# Design review: a minibinder for a streptococcal Immunity 22 family protein

Target, a Streptococcus Immunity 22 family protein or one domain of it: METENTVSIWVGNFASREELDTYIDLRYDDDGEIVSSKFYDAFQIDIDDIDEYLIEKEYLDSRFLNVYDHLIGASYADVVMDNLKKIEDDLAIPESNAIILLYNYKYCGQVKEQPNIKFIATVNYR

Starting binder, 88 residues: GEAAERFREVVFRLLDEHEPEEIIMLKQAVREREPESPEEVREIFRELLARDYPDVLERFDRAAAELGVTDEEVGEAYLRFVLPGASR

Folding the sequences together gives this model.
Amino acid sequence: METENTVSIWVGNFASREELDTYIDLRYDDDGEIVSSKFYDAFQIDIDDIDEYLIEKEYLDSRFLNVYDHLIGASYADVVMDNLKKIEDDLAIPESNAIILLYNYKYCGQVKEQPNIKFIATVNYR
Amino acid sequence: GEAAERFREVVFRLLDEHEPEEIIMLKQAVREREPESPEEVREIFRELLARDYPDVLERFDRAAAELGVTDEEVGEAYLRFVLPGASR
């Protein structure tokens, strides 16, 4: 659901940066239509609600870190980390080698987890 | 100090003054250059601002002069804005 000033956060484990990119990147077909990827299908996300310029992702080769170590590099890091800390006692956040951030999107789906990736929370970034 | 903190606040005002897409794209453009030092971050960020946001660059240069911050302090503020993990 498009929702201004919010960011939806996933953490996951991928074998490579290319695997992460293939999993989440939106593509355009020969007719100029946007084409979904496995991430959006798995979490039942309507890609019409997604702005490709508001996707942030990061992959850390051979390292598994907590979510706050990933969030330090995010564009709105300070606000997002502060807001996530307010609710973290209610969350089970695994260590991961990748993070996905969808800005101006509130994830309301029922699928919280796949074998290699977990939805963490939606918080305000501003 | 206090002057450096004030300058950082001037830089961070961009988060409120611009659309999120602009902020994310600007930070990604710096990251793609793979800077190895605060001096390189400062140089690259100045280049991108001069190209795409020259009024912002002028405002930052004026604020740095008025506050008396050093080039190192400017570079640290830019680094913290663009690559916050690198400064920690």

The binder initially meets the target mainly through helix 2. Its Pro20, Glu21 and Ile24 cover a largely aromatic and aliphatic surface that includes target Tyr53, Leu54, Tyr76, Tyr103 and Tyr125. Its Lys27, Arg31 and C-terminal loop reach the target stretch from Ile72 to Ser75.

Nothing here is measured: all structures and outcomes are computed. Each candidate is built from, and compared with, the best design so far, called the incumbent.

## 1. Pro20Glu and Lys27Ser

With Pro20Glu and Lys27Ser, predicted binding comes out far weaker than for the starting design, and the binder cannot be placed reliably. Pro20 normally nestles against target Leu54, Tyr76, Tyr125 and Arg126, while Lys27 hydrogen-bonds to the backbone of target Ser75. A carboxylate may suit that mostly nonpolar patch poorly, and serine probably lacks lysine's reach.

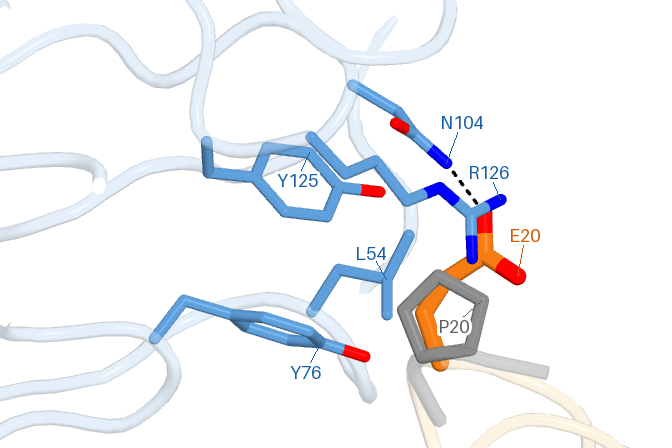
Pro20Glu beside target Leu54, Tyr76, Tyr125 and Arg126, with the old side chain gray, the new one orange and target residues blue. Dashes in these pictures mark polar contacts in a single prediction; the text goes by what most predictions agree on, which may be fewer bonds.

## 2. Ala29Val and Arg42Leu

Modelled binding after Ala29Val and Arg42Leu is worse than the incumbent's. Neither original residue, in helices 2 and 3 respectively, holds a lasting contact with the target, yet the pose becomes uncertain. The contacts do not explain this.

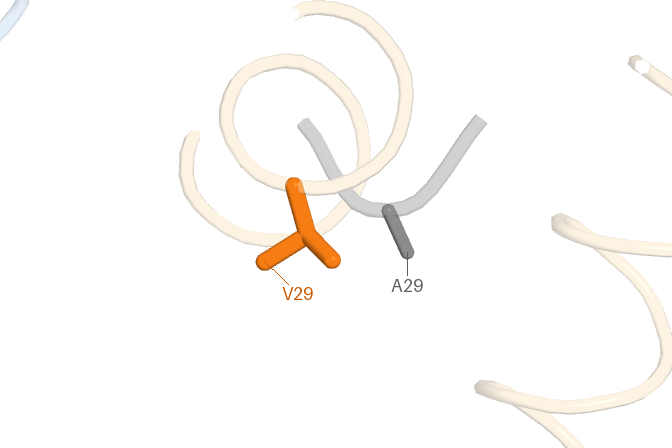
Ala29Val, with no target residue near enough to draw.

## 3. His18Tyr, Pro20Asn and Arg80His

The computed verdict on His18Tyr, Pro20Asn and Arg80His is strongly destabilizing for binding, with no dependable pose. Loop residue His18 only grazes target Arg126, and Arg80 in helix 5 has no regular partner. Losing Pro20's nonpolar ring is the likeliest cause, though it is not tested alone.

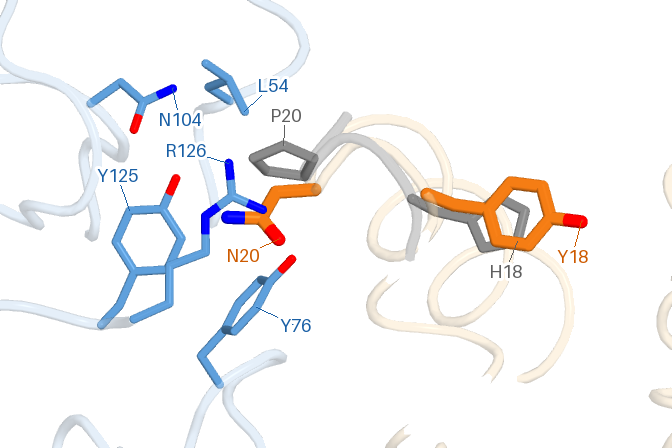
Pro20Asn and His18Tyr overlaid on the earlier pose, near target Leu54, Tyr76, Tyr125 and Arg126.

## 4. Asp16Ser and Gln28Arg

Asp16Ser with Gln28Arg seems, in the prediction, to help binding greatly. Both positions go from idle to engaged. Ser16 in helix 1 lies against target Tyr76 and hydrogen-bonds to the backbone of Ser75. Arg28 in helix 2, a long hydrogen-bond donor, reaches the backbone of target Glu52 and Ile55.

The pose also shifts. Binder Phe12 meets target Gly73, His18 forms a backbone hydrogen bond to target Tyr76, and Glu19 pairs with target Arg126. Binder Leu15 leaves target Tyr76, Pro20 leaves Arg126, and Arg31 loses its bond to Gly73. Credit cannot be divided between the changes, and both enter the new incumbent.

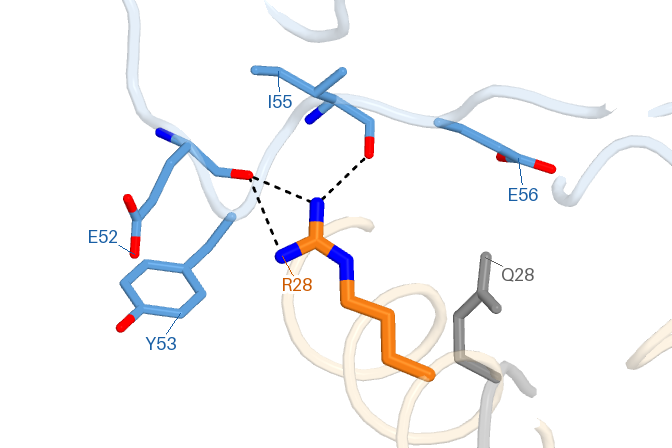
Gln28Arg beside target Glu52, Tyr53, Ile55 and Glu56.

## 5. His18Leu and Pro38Phe

When it comes to His18Leu and Pro38Phe, predicted binding gets worse. Leu18 keeps the backbone bond to target Tyr76, and position 38 in helix 3 remains outside the interface. Binder Ser16 and Phe81 both lose their contacts with target Ser75, suggesting an indirect effect.

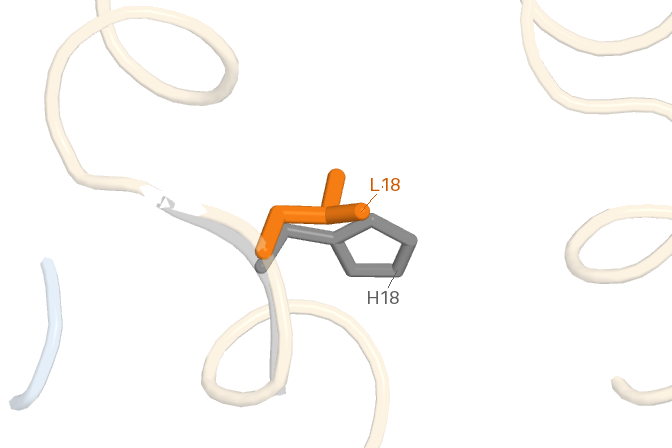
His18Leu, with no target residue within drawing range.

## 6. Arg8Phe and Leu83Met

With Arg8Phe and Leu83Met, modelled binding comes out weaker than the incumbent's. Neither position, in helix 1 and the C-terminal loop, engages the target before or after. Binder Phe12 moves from target Gly73 to Tyr76 and Asp78, while Ser16 loses its bond to target Ser75 and Phe81 leaves that same residue. This rearrangement may account for the decline.

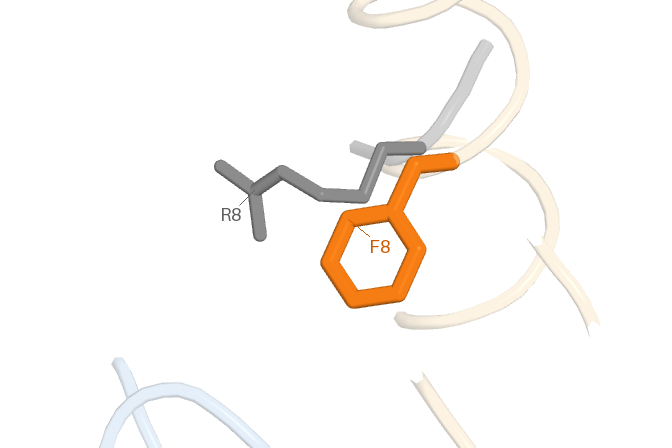
Arg8Phe, with no target residue close enough to show.

## 7. Ile24Tyr and Pro84Leu

Predicted binding after Ile24Tyr and Pro84Leu is far worse than the incumbent's, and no convincing pose emerges. Ile24 fits against target Leu54, Ile55, Glu56 and Tyr103, where tyrosine may be too bulky. Pro84 rests on target Glu58 and Gly73, and replacing it could also loosen the binder's loop.

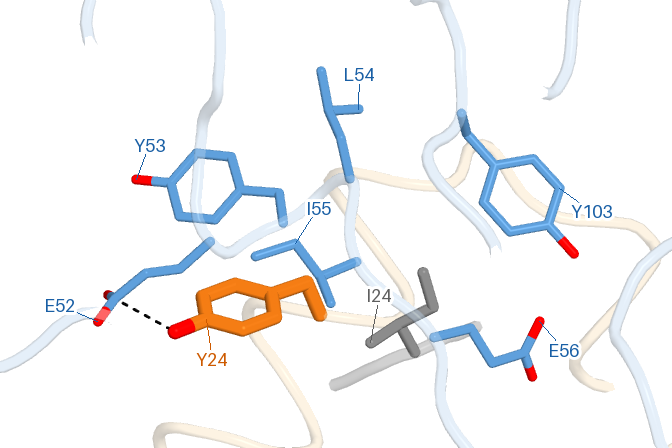
Ile24Tyr among target Leu54, Ile55, Glu56 and Tyr103.

## 8. Lys27Glu and Phe81Leu

For Lys27Glu and Phe81Leu, the modelled verdict is strongly destabilizing, with the binder's placement unresolved. In the incumbent, Lys27 forms a salt bridge with target Glu56 and hydrogen-bonds to Ser75 and the Gly73 backbone. Glutamate would repel Glu56 and cannot donate those bonds. Phe81 in helix 5 also gives up the ring that leans on target Ser75.

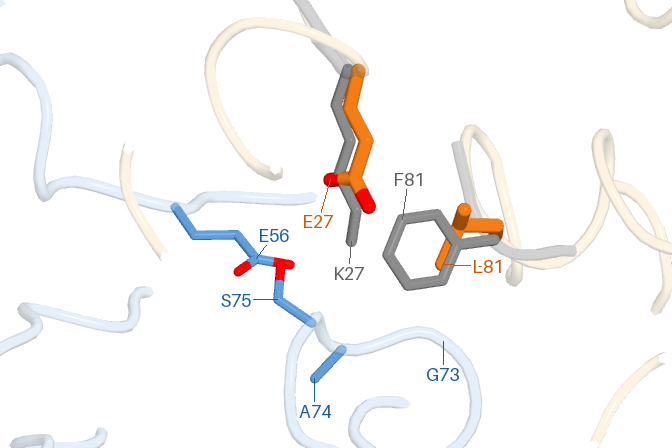
Lys27Glu and Phe81Leu superimposed on the earlier pose, near target Glu56, Gly73, Ala74 and Ser75.

## 9. Arg8Phe, Phe12Lys and Leu83Met

Arg8Phe, Phe12Lys and Leu83Met together seem to help predicted binding. Position 12 trades nonpolar contact with target Gly73 and Ala77 for a salt bridge to Asp78. Phe8 now reaches target Ile72, while Met83 remains unengaged. Binder Ser16 loses its bond to target Ser75, and Glu9 comes near the like-charged target Asp78.

Only Phe12Lys separates this candidate from candidate 6, so lysine makes the difference in this background, plausibly through charge pairing. All three changes join the incumbent.

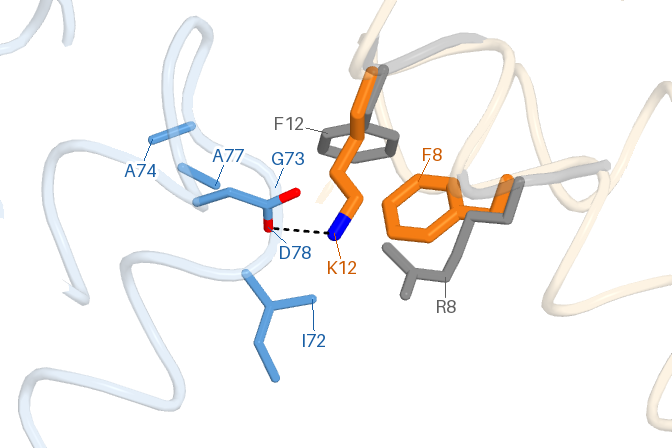
Phe12Lys and Arg8Phe near target Ile72, Gly73, Ala77 and Asp78.

## 10. Lys12Ile and Phe81Leu

As for Lys12Ile and Phe81Leu, computed binding gets worse. Ile12 forfeits the salt bridge to target Asp78 and merely brushes Ile72, Ala74 and Ala77. Leu81 leaves target Ser75 for a faint contact with Gly73, from which binder Pro84 withdraws. These losses apparently outweigh the relief of like-charge contacts at binder Glu9 and Glu21.

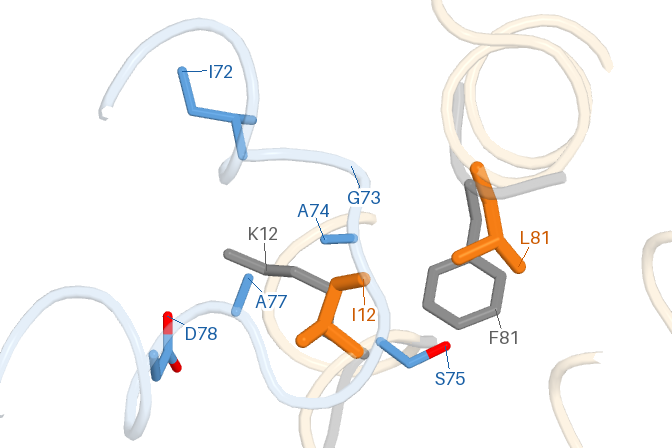
Lys12Ile and Phe81Leu near target Ile72, Gly73, Ser75 and Asp78.

## 11. Pro20Phe and Pro84Ser

With Pro20Phe and Pro84Ser, predicted binding comes out far weaker, and the pose is unreliable. Pro20 sits among target Leu54, Tyr76, Tyr103 and Tyr125. Phenylalanine is also nonpolar, but may overfill that space or alter the start of helix 2. Ser84 meanwhile removes the rigid ring beside target Glu58 and Gly73.

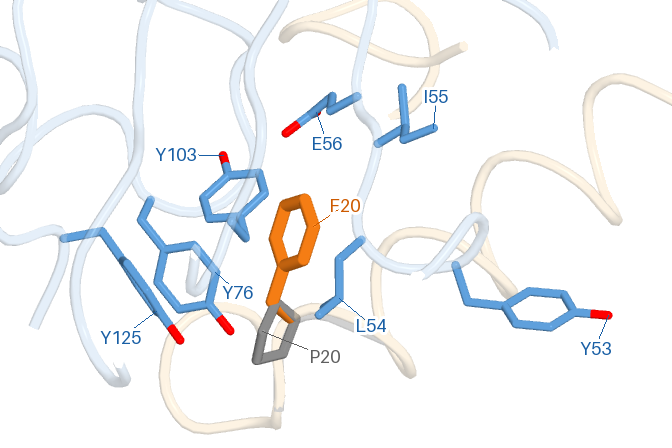
Pro20Phe laid over the earlier pose, among target Leu54, Tyr76, Tyr103 and Tyr125.

## 12. Lys27Arg and Arg28Glu

Modelled binding after Lys27Arg and Arg28Glu is far worse than the incumbent's. Arg27 preserves lysine's bonds to target Glu56, Gly73 and Ser75, but Glu28 loses the backbone bonds to target Glu52 and Ile55. That points toward position 28, where a negative charge faces an acidic surface. Binder Phe8 also leaves target Ile72 and Ile23 leaves Ser75, and a new backbone bond from binder Arg88 to target Arg63 does not compensate.

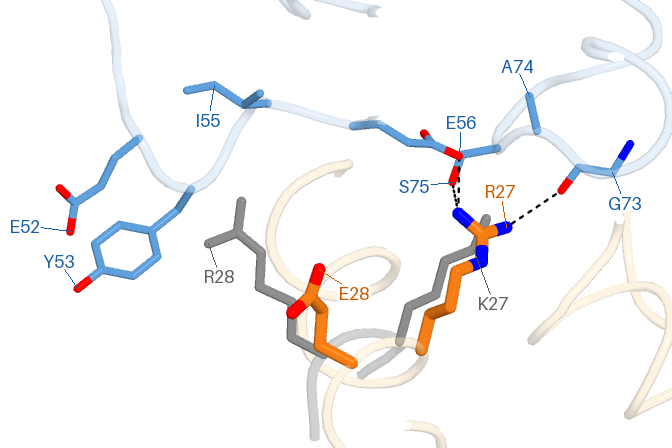
Lys27Arg and Arg28Glu facing target Glu52, Ile55, Glu56, Gly73 and Ser75.

## 13. Leu15Met and Arg80Leu

The predicted verdict on Leu15Met and Arg80Leu is stabilizing for binding. Arg80 only skims target Ile72 and Gly73, whereas Leu80 settles against Ile72, a natural hydrophobic pairing. Position 15 in helix 1 has no persistent contact either way. Leu80 is the likelier contributor, though it is not isolated, and both changes pass into the incumbent.

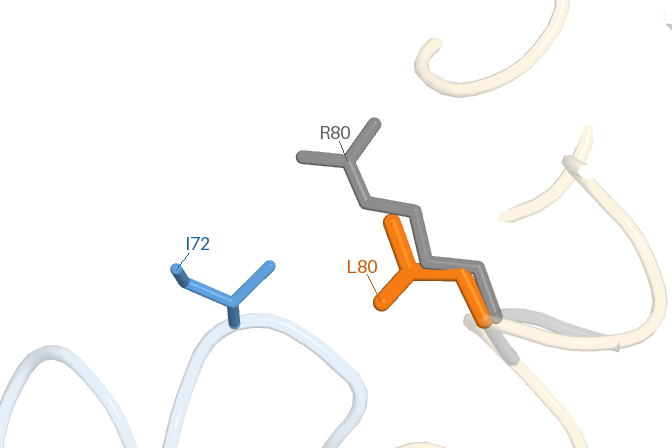
Arg80Leu beside target Ile72.

## 14. Lys12Phe, Ile23Met and Phe81Asp

Lys12Phe, Ile23Met and Phe81Asp seem to hurt modelled binding severely, leaving no trustworthy pose. Phe12 cannot form the salt bridge to target Asp78. Met23 alters the helix 2 side chain lying against target Ser75 and Tyr76, and Asp81 puts a charge in place of the ring beside Ser75. Any of these could contribute.

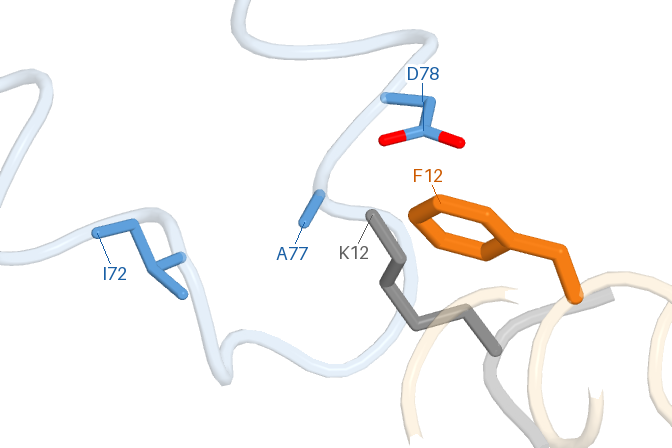
Lys12Phe placed on the earlier pose, near target Ile72, Ala77 and Asp78.

## 15. His18Tyr and Lys27Tyr

When it comes to His18Tyr and Lys27Tyr, predicted binding gets much worse and the placement is doubtful. His18 bonds to target Tyr76 through its backbone, which tyrosine could in principle do too. Tyr27 is more suspect, since an uncharged ring cannot reproduce lysine's network with target Glu56, Gly73 and Ser75.

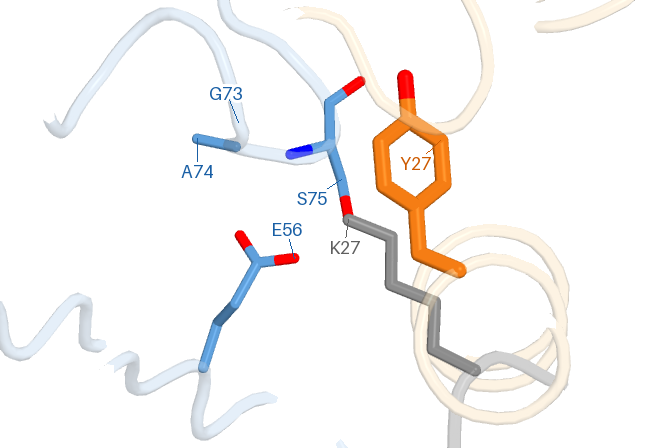
Lys27Tyr near target Glu56, Gly73, Ala74 and Ser75.

## 16. Ile24Val and Met25Tyr

With Ile24Val and Met25Tyr, computed binding comes out about equal to the incumbent's. The shorter Val24 keeps target Tyr53 but loses Leu54, Glu56 and Tyr103. Next along helix 2, Tyr25 lies against target Tyr53, as methionine does. Either the lost contacts matter little or the aromatic pairing offsets them. The incumbent stays.

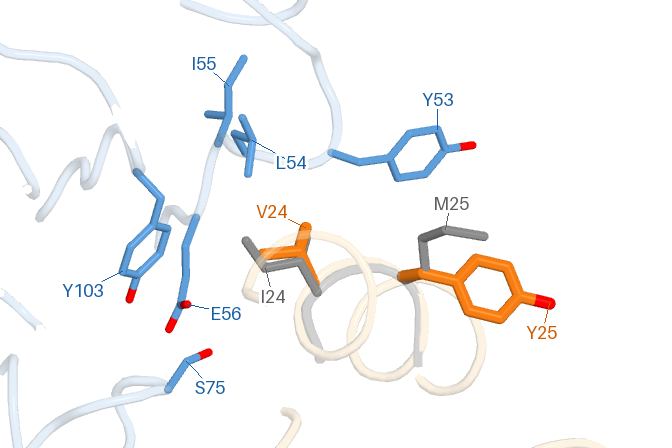
Ile24Val and Met25Tyr near target Tyr53, Leu54, Glu56 and Tyr103.

## 17. His18Tyr, Pro20Val and Phe81Ala

Predicted binding after His18Tyr, Pro20Val and Phe81Ala is far worse than the incumbent's, with no credible pose. Valine is near proline in size but lacks its ring, which may matter among target Leu54, Tyr76, Tyr103 and Tyr125. Ala81 probably cannot reach target Ser75, and Tyr18's share is unknown.

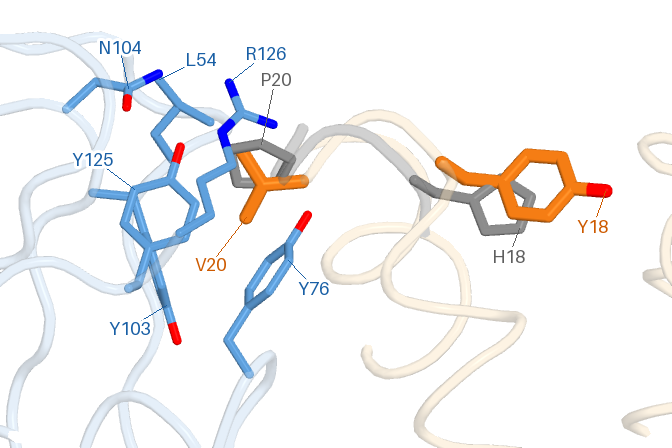
Pro20Val and His18Tyr near target Leu54, Tyr76, Tyr103, Tyr125 and Arg126.

## The resulting design

Candidate 13 is the best overall, with a confidently modelled interface and far better predicted binding than the start. It carries Arg8Phe, Phe12Lys, Leu15Met, Asp16Ser, Gln28Arg, Arg80Leu and Leu83Met.

Final binder: GEAAERFFEVVKRLMSEHEPEEIIMLKRAVREREPESPEEVREIFRELLARDYPDVLERFDRAAAELGVTDEEVGEAYLLFVMPGASR

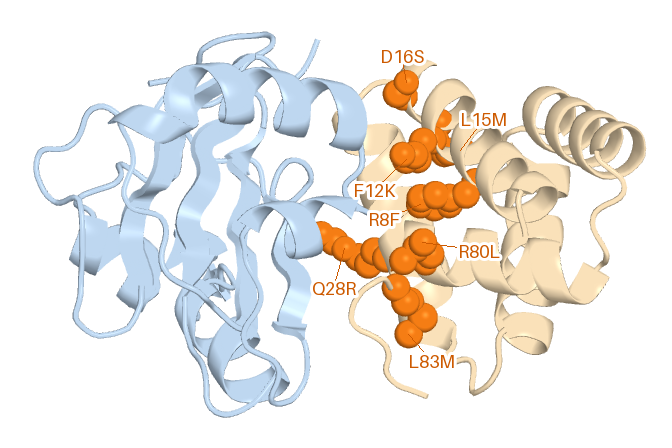
The final complex, with the target pale blue, the binder pale orange and side chains that differ from the start as orange spheres.

## What this target wants

The predictions favor a compact nonpolar center on helix 2: Pro20 against target Leu54 and the neighboring tyrosines, Ile23 against Ser75 and Tyr76, and isoleucine at 24, or valine when paired with Tyr25.

Around that center they favor long, positive side chains: Lys12 for target Asp78, Lys27 for Glu56, Gly73 and Ser75, and Arg28 for the Glu52 backbone. The final model adds salt bridges from binder Glu19 to target Arg126 and from binder Arg31 to target Glu58. They also favor a small Ser16 beside target Tyr76, hydrophobic Phe8 and Leu80 on Ile72, Phe81 on Ser75, and Pro84 by Glu58 and Gly73.

The predictions argue against acids at binder positions 27 and 28, tyrosine at 24 or 27, nonpolar replacements for Lys12, and replacing His18, Pro20, Phe81 or Pro84. Only Lys12 is isolated by a direct comparison, so the other preferences remain inferences from combined changes.